# Recognizing a biotin/lipoyl-binding carrier protein with an antibody Fv

This site on a bacterial biotin/lipoyl-binding carrier protein poses a mixed chemical problem. Methionine, isoleucine and phenylalanine side chains lie among glutamates and a lysine, so a binder must cover nonpolar surface without stranding charges away from water. All structures and binding effects described here are computed predictions, not measurements.

Target: MPEEVKASITGVVFEVLAKPGDRVGAGDPILVLESMKMEIPVEAPRAGIVREVKAKEGETVQEGDTVALLE

Starting Fv: VH: QVQLLQSGAELVRPGASVTLSCKASGYTFTDSSIHWVKQTPVRGLDWIGAFLPKIDLTASNQKVKGRAILTADKSSSTAYMELRSLTSEDSAVYYCTRLDDDGVMLVWGTGTTVTVSS VL: DVLMTQTPLSLPVSLGGQASISCRSSQSSQSKYLGNSLEWYLQKPGQSPKLLIYKISNRASGVPDRFSGSGSGTDFTLKISRVETEDLGVYYCFQIFHSTGTFGGGTKLEIK

Modelled complex:
């Protein structure tokens, strides 16, 4: 079952770091948000293979939005 | 009203550690980051780092990375900065300040003087 | 690291005169999505720093209109018209870039 990677805070997607097929470990950054003048990584909650990255650079996301799926 | 109450003056020896506190009130503690700023007569203001309680995120100046540990206790709305391996270069006034909803540091604490002396 | 250079380091002015303080950044602080965050602070003797200007040119609440900020890219200026004794202190420019804050070296405003 895919696991949802969720935005930890409301912000603008500054940079997408992972792509479908990438192997990631727990804590690895999937993308970076910009909020409160800080660059805030959204991290993989566990090891897995990235299935999809839903958020795009320049997009505003809300806290709790699903921004990626892990296998 | 937003207030930041800082702990009292510290006199410490070289090589020791000190922990400074900054108690916040008047806003939801997890909605903002707390920033720490060092002041000396020679260098003026130096930004040390920031802590965002909502996600336990720390950012810090490269010069103090590894020596300055930023934490908080959410239940008491108190931010902490531990400075380790103190030298005379760490003698300074240290401020905490809140980055508000407009992204600016409007409210500052009154500062804590740290004196490192042998 | 971003380097913020303020000039002059010391600025004597007559009461009622004008002051101009320059701040130059080694890199543009402009967020590709969120804009420039350049700020100016005043620290009066014995007090905590106070915000004067944010986002280059916006005055903070309660700041008199004789304070104005301008600039773009890497070059910024704070101007003070009709300088008063209450304006004494050290002025700092500040910005956050890639989660790291940087202050300029400060400009001490003195009345002649």
């Amino acid at each position: 079952m895919p696991e949802e990677v969720k935005a930890s805070i409301t912000g603008v997607v500054f940079e997408v770091l992972a792509k479908p097929g990438d192997r990631v470990g727990a804590g690895d950054p999937i993308l970076v948000l910009e909020s409160m003048k800080m660059e805030i990584p959204v991290e993989a909650p566990r090891a897995g293979i990235v299935r999809e990255v839903k958020a795009k650079e320049g997009e505003t996301v809300q806290e709790g939005d699903t921004v990626a799926l892990l296998e | 009203q937003v207030q930041l109450l800082q702990s009292g003056a510290e006199l410490v020896r070289p090589g020791a550690s000190v922990t400074l506190s900054c108690k916040a009130s008047g806003y939801t503690f997890t909605d903002s980051s707390i920033h720490w700023v060092k002041q000396t007569p020679v260098r003026g203001l130096d930004w040390i780092g920031a802590f965002l309680p909502k996600i336990d995120l720390t950012a810090s100046n490269q010069k103090v990375k590894g020596r300055a540990i930023l934490t908080a206790d959410k239940s008491s709305s108190t931010a902490y900065m531990e400075l380790r391996s103190l030298t005379s270069e760490d003698s300074a006034v240290y401020y905490c300040t809140r980055l508000d909803d407009d992204g600016v540091m409007l409210v500052w604490g009154t500062g804590t003087t740290v004196t490192v002396s042998s | 690291d971003v380097l913020m250079t303020q000039t002059p380091l010391s600025l004597p002015v007559s009461l009622g005169g004008q002051a101009s303080i320059s701040c130059r950044s080694s890199q543009s602080s402009q967020s590709k999505y969120l804009g420039n965050s350049l700020e100016w602070y005043l620290q009066k003797p014995g007090q905590s720093p106070k915000l004067l200007i944010y986002k280059i040119s916006n005055r903070a609440s309660g700041v008199p209109d004789r304070f104005s900020g301008s600039g773009s890219g890497t070059d910024f200026t704070l101007k003070i018209s009709r300088v008063e004794t209450e304006d004494l202190g050290v002025y700092y420019c500040f910005q956050i870039f890639h989660s790291t804050g940087t202050f300029g070296g400060g400009t001490k405003l003195e009345i002649k």

Numbering is sequential along each chain. Initially, the heavy chain meets target I9, M36, M38 and I40, the light chain meets target F14, E34 and E39, and both reach the loop residue K37. Each variant is made from, and compared with, the baseline, the best design so far.

## 1. Heavy-chain L52->S, light-chain S31->A and I96->P

The predicted consequence for complex formation is a large loss. In the baseline, L52 rests on target M36, S31 hydrogen-bonds to target E34, and I96 lies against target K37. The variant has no reliable pose. Reduced packing or proline's backbone constraint may contribute, but the effects cannot be separated.

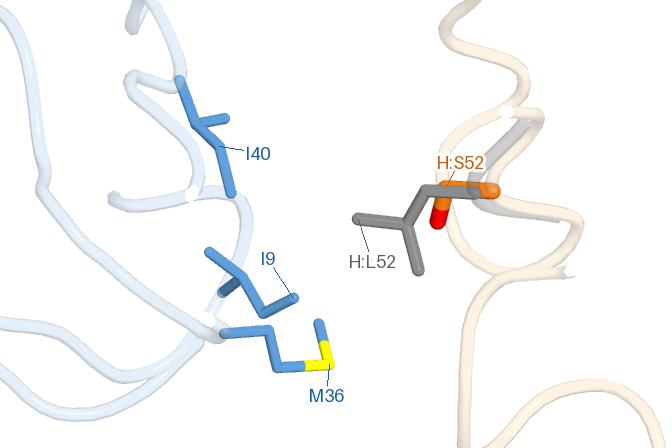
Heavy-chain L52->S overlaid on the earlier pose, with the old side chain gray, the new one orange, and target I9, M36 and I40 blue. Throughout, dashed lines are the polar contacts of just the one model drawn; the text follows the consensus of the predictions, so the two can differ.

## 2. Heavy-chain L52->F, light-chain L34->W and S99->V

Predicted binding goes down sharply. The original residues pack against target M36, pack against target E34, and hydrogen-bond to the target E39 backbone, respectively. Every replacement is larger, which suggests crowding, although no dependable pose shows where.

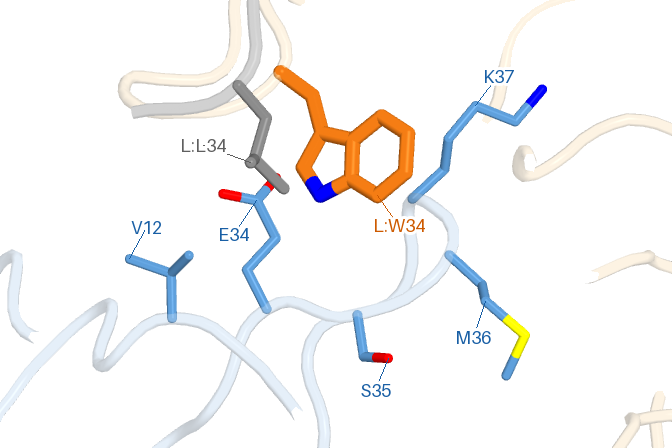
Light-chain L34->W beside target V12, E34, S35, M36 and K37.

## 3. Heavy-chain K54->N, I55->Y and L99->F

Per the model, these substitutions probably lower affinity greatly. Baseline K54 covers target I9 and forms a salt bridge with E63, I55 meets target S8 and I40, and L99 meets target M36. The variant cannot be placed with confidence, leaving lost charge and added bulk as possible causes.

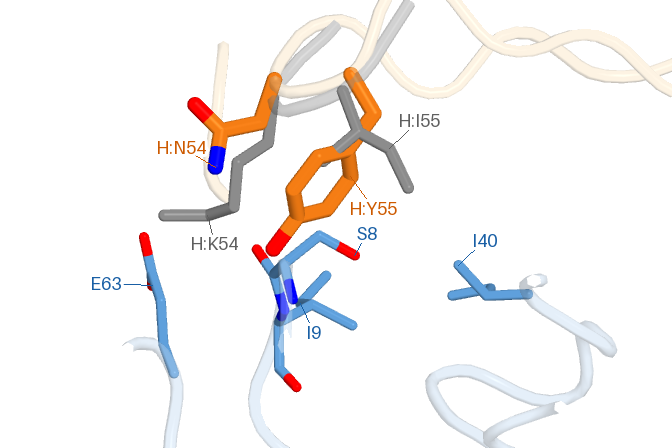
Heavy-chain I55->Y and K54->N overlaid on the earlier pose, with target S8, I9, I40 and E63.

## 4. Light-chain S99->G

This substitution makes essentially no difference to predicted complex formation. Glycine gives up the CDR-L3 hydrogen bond to the target E39 backbone, and some light-chain packing on target F14 and K37 disappears. Heavy-chain gains may compensate: S33 bonds to the target M36 backbone, while A50 and L52 reach target M38. The baseline stays.

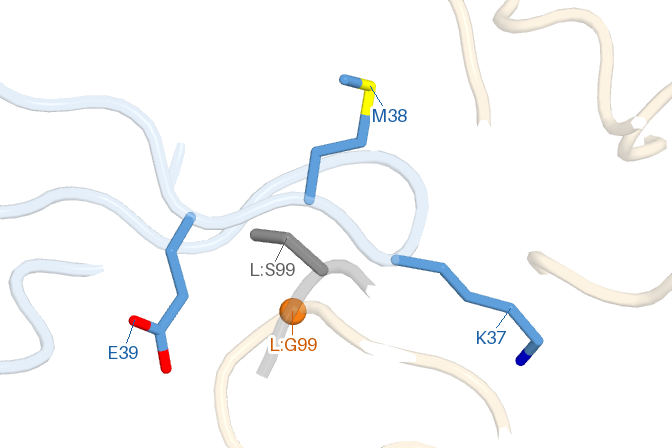
Light-chain S99->G beside target K37, M38 and E39.

## 5. Heavy-chain M105->L, light-chain T100->V

Predicted binding goes up, and both substitutions enter the baseline. Neither CDR3 position touches the target steadily, before or after, and light-chain S37 loses its packing on target K37. The contacts do not explain the gain; an indirect effect on loop shape is possible.

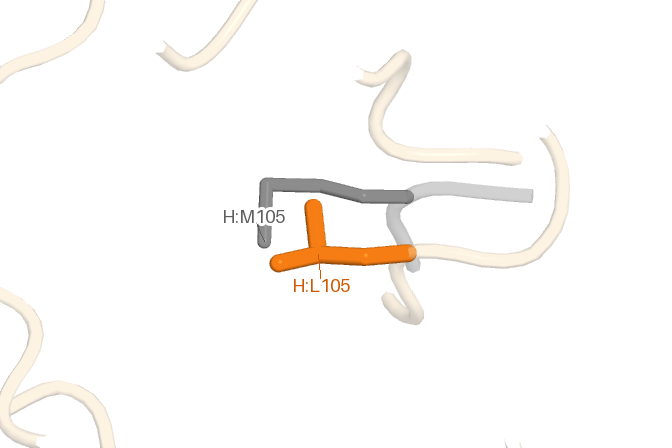
Heavy-chain M105->L, with no target residue near enough to draw.

## 6. Heavy-chain L57->F

Per the model, L57->F probably boosts affinity, and it is carried forward. This CDR-H2 position keeps its partners, target M38 and I40, while heavy-chain I55 now packs on target I9 as well as S8. A broad aromatic ring plausibly covers the nonpolar strand surface better than leucine.

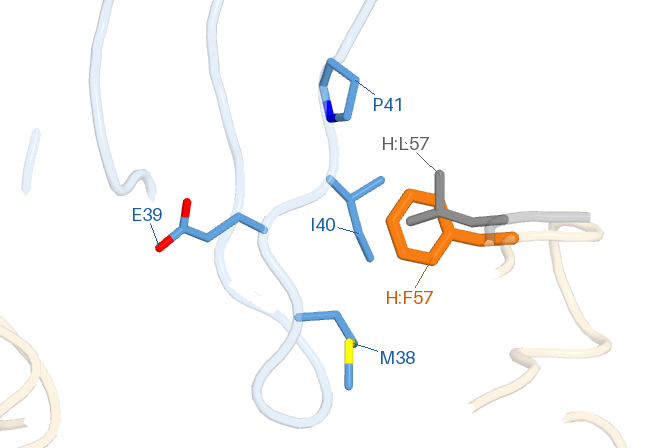
Heavy-chain L57->F beside target M38, E39, I40 and P41.

## 7. Light-chain S99->Y

The computed result for complex formation is a large loss. Serine hydrogen-bonds to the target E39 backbone, whereas tyrosine yields no trustworthy pose. Since glycine is tolerated in variant 4, excess bulk is a likelier cause than removal of serine's hydrogen bond.

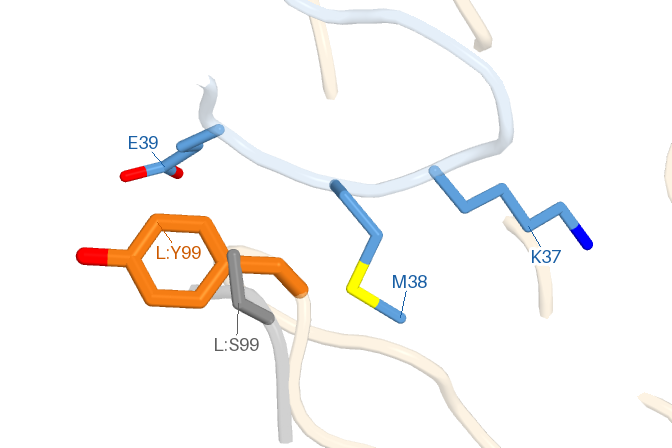
Light-chain S99->Y overlaid on the earlier pose, with target K37, M38 and E39.

## 8. Heavy-chain D31->S, light-chain S99->G

Modelled binding goes down. Either residue at position 31 only grazes target M36, and glycine again forfeits the bond to target E39. Heavy-chain F57 gains target P41, but heavy-chain I55 leaves target I9 and light-chain Y33 leaves target E57. The contrast with variant 4 could reflect D31->S or the changed baseline.

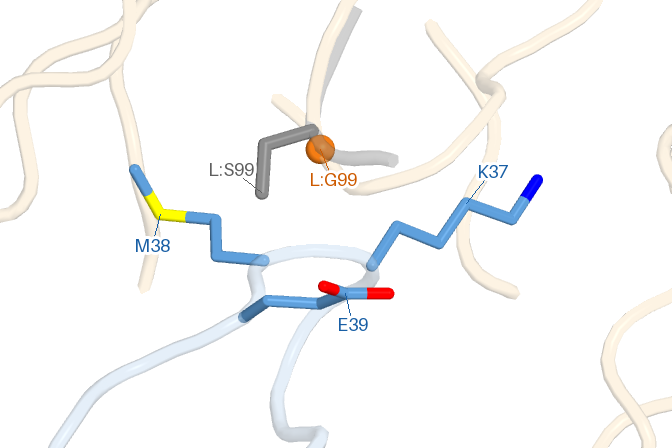
Light-chain S99->G near target K37, M38 and E39.

## 9. Heavy-chain I55->L and A59->L

The model suggests that this pair greatly lowers affinity. The pose shifts, and position 55 keeps target I9 but trades S8 and I40 for M36. Position 59 still only brushes target M38. Despite new contacts elsewhere, heavy-chain K54 loses its salt bridge to target E63, and F57 leaves target M38. Altered branching or added volume may displace CDR-H2.

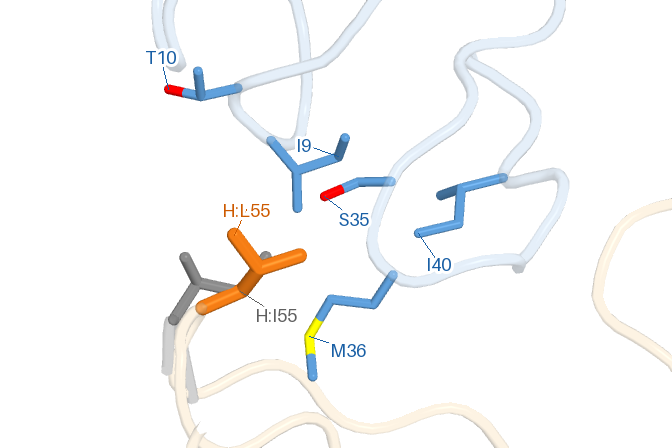
Heavy-chain I55->L, with the old binder overlaid on the new pose, near target I9, T10, S35, M36 and I40.

## 10. Light-chain K32->M, Y33->N and H98->K

The expected consequence for complex formation is a loss. M32 lacks lysine's packing and backbone hydrogen bond at target F14. Y33 spans target V12, F14, E57 and G58, but N33 reaches only F14. K98 still lies against target E39 without histidine's hydrogen bond, and light-chain S31 releases target E34. This general thinning of the interface plausibly explains the result.

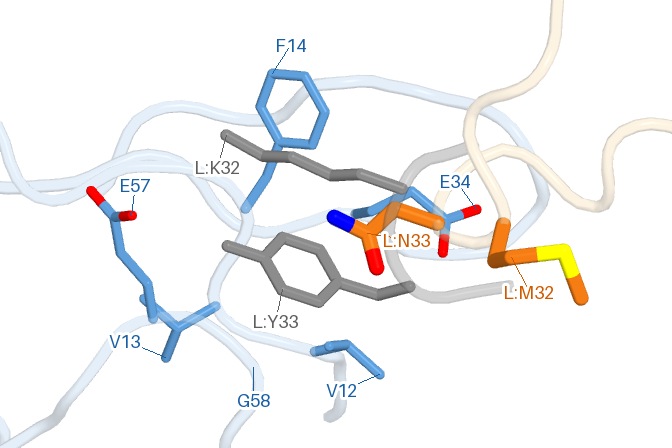
Light-chain Y33->N and K32->M beside target V12, V13, F14, E34, E57 and G58.

## 11. Heavy-chain G103->L, light-chain L34->G and S99->N

Computed binding goes up, making this the new baseline. In CDR-H3, L103 retains the backbone hydrogen bond to target K37 and adds packing, for which lysine's hydrocarbon stem is well suited. N99 keeps the bond to the target E39 backbone and packs on M38 and E39, while G34 gives up contact with target E34. Added packing may outweigh that loss, but no substitution is isolated.

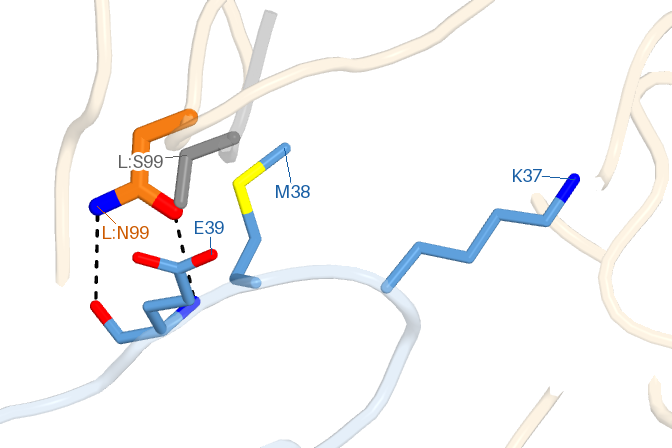
Light-chain S99->N beside target K37, M38 and E39.

## 12. Heavy-chain S33->T, light-chain N99->S

Per the model, this pair probably leaves affinity about the same, and it is not retained. Position 33 remains at the fringe of target M36. Serine keeps the bond to target E39 but loses asparagine's packing, and heavy-chain K54 and I55 leave target I9. This hints that N99 is not the main source of the preceding gain.

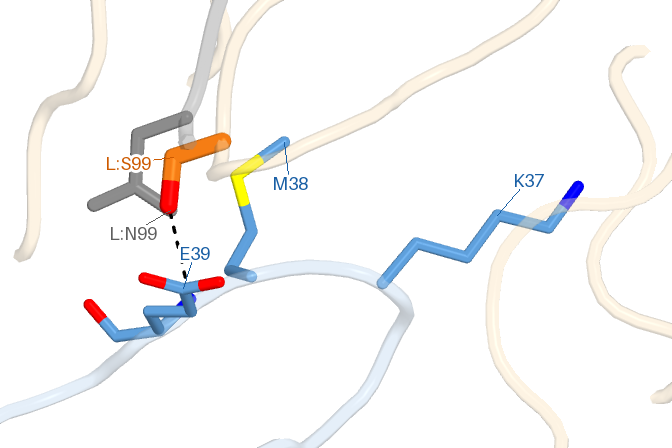
Light-chain N99->S beside target K37, M38 and E39.

## 13. Heavy-chain S32->T and L52->F, light-chain E39->D

For complex formation, the prediction is a loss. T32, like serine, scarcely reaches target M36, F52 contacts target I9 in addition to M36, and D39 preserves the salt bridge to target K37. Heavy-chain L103 gains target M36 while I55 loses target I9. These contacts offer no clear explanation.

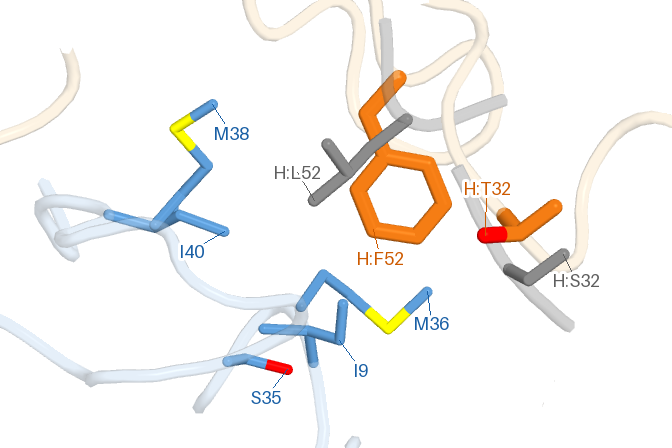
Heavy-chain L52->F and S32->T beside target I9, S35, M36, M38 and I40.

## 14. Light-chain S31->Y and E39->K

Predicted binding falls steeply. Position 31 exchanges its hydrogen bond to target E34 for packing on F14. Target K37 loses its salt bridge with light-chain E39, its hydrogen bond with heavy-chain L103 and its packing with light-chain I96. Charge reversal beside that lysine is a likely cause, though tyrosine may contribute.

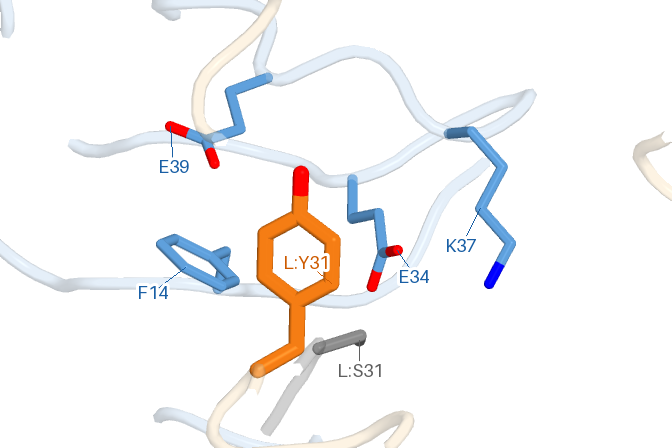
Light-chain S31->Y beside target F14, E34, K37 and E39.

## 15. Heavy-chain I55->N, light-chain N99->Y

According to the model, affinity probably drops far below the baseline. I55 normally covers target S8, I9 and I40, and N99 fits against target M38 and E39. No reliable pose emerges. Tyrosine may crowd the strand, as inferred for variant 7, and polar asparagine seems ill suited to the target isoleucines.

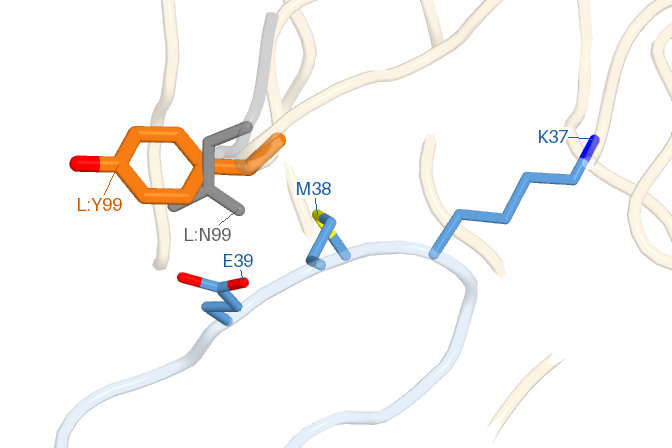
Light-chain N99->Y beside target K37, M38 and E39.

## 16. Light-chain S31->E

Predicted binding stays about level, and the baseline is unchanged. Serine's hydrogen bond to target E34 disappears, and glutamate finds no lasting partner. That bond therefore appears dispensable, and the new charge may escape repulsion by facing solvent.

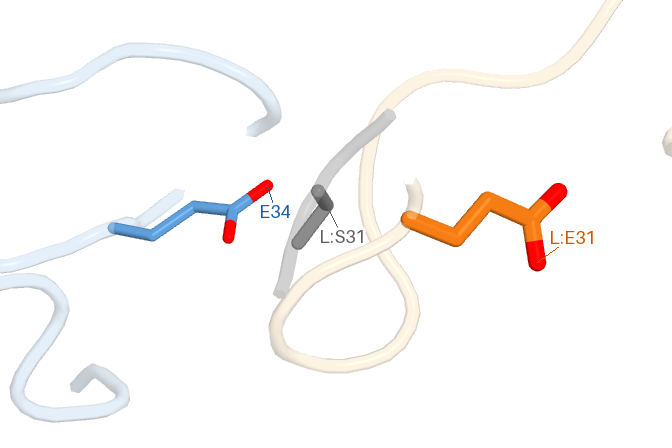
Light-chain S31->E near target E34.

## What the target asks of a binder

The best design overall is variant 11, predicted to bind far better than the starting Fv, with a confidently modelled interface. It carries heavy-chain L57->F, G103->L and M105->L, and light-chain L34->G, S99->N and T100->V.

Final Fv: VH: QVQLLQSGAELVRPGASVTLSCKASGYTFTDSSIHWVKQTPVRGLDWIGAFLPKIDFTASNQKVKGRAILTADKSSSTAYMELRSLTSEDSAVYYCTRLDDDLVLLVWGTGTTVTVSS VL: DVLMTQTPLSLPVSLGGQASISCRSSQSSQSKYGGNSLEWYLQKPGQSPKLLIYKISNRASGVPDRFSGSGSGTDFTLKISRVETEDLGVYYCFQIFHNVGTFGGGTKLEIK

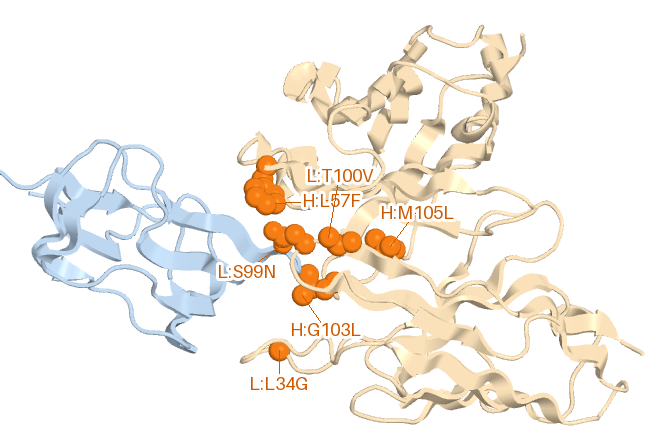
The final complex, with the target pale blue, the binder pale orange, and side chains that differ from the start as orange spheres.

The predictions favor nonpolar cover for target I9, M36, M38 and I40, supplied by heavy-chain L52, I55, L99 and an aromatic ring at position 57. Alongside, heavy-chain K54 pairs with target E63. Target K37 is best served by meeting both its charge and its stem, with acidic light-chain E39 and aliphatic light-chain I96 and heavy-chain L103.

On the light chain, the favored designs keep K32 and aromatic Y33 over target F14, and H98 hydrogen-bonded to target E39. A compact polar residue, serine or asparagine, suits position 99. The combination of heavy-chain L105 and light-chain V100 is also favored, despite lacking steady target contact.

The clearest thing the predictions disfavor is tyrosine at light-chain 99. Evidence from combined substitutions also argues against a positive charge at light-chain 39, removing the light-chain contacts around target F14, and replacing heavy-chain L52 or I55, even with another hydrophobic residue.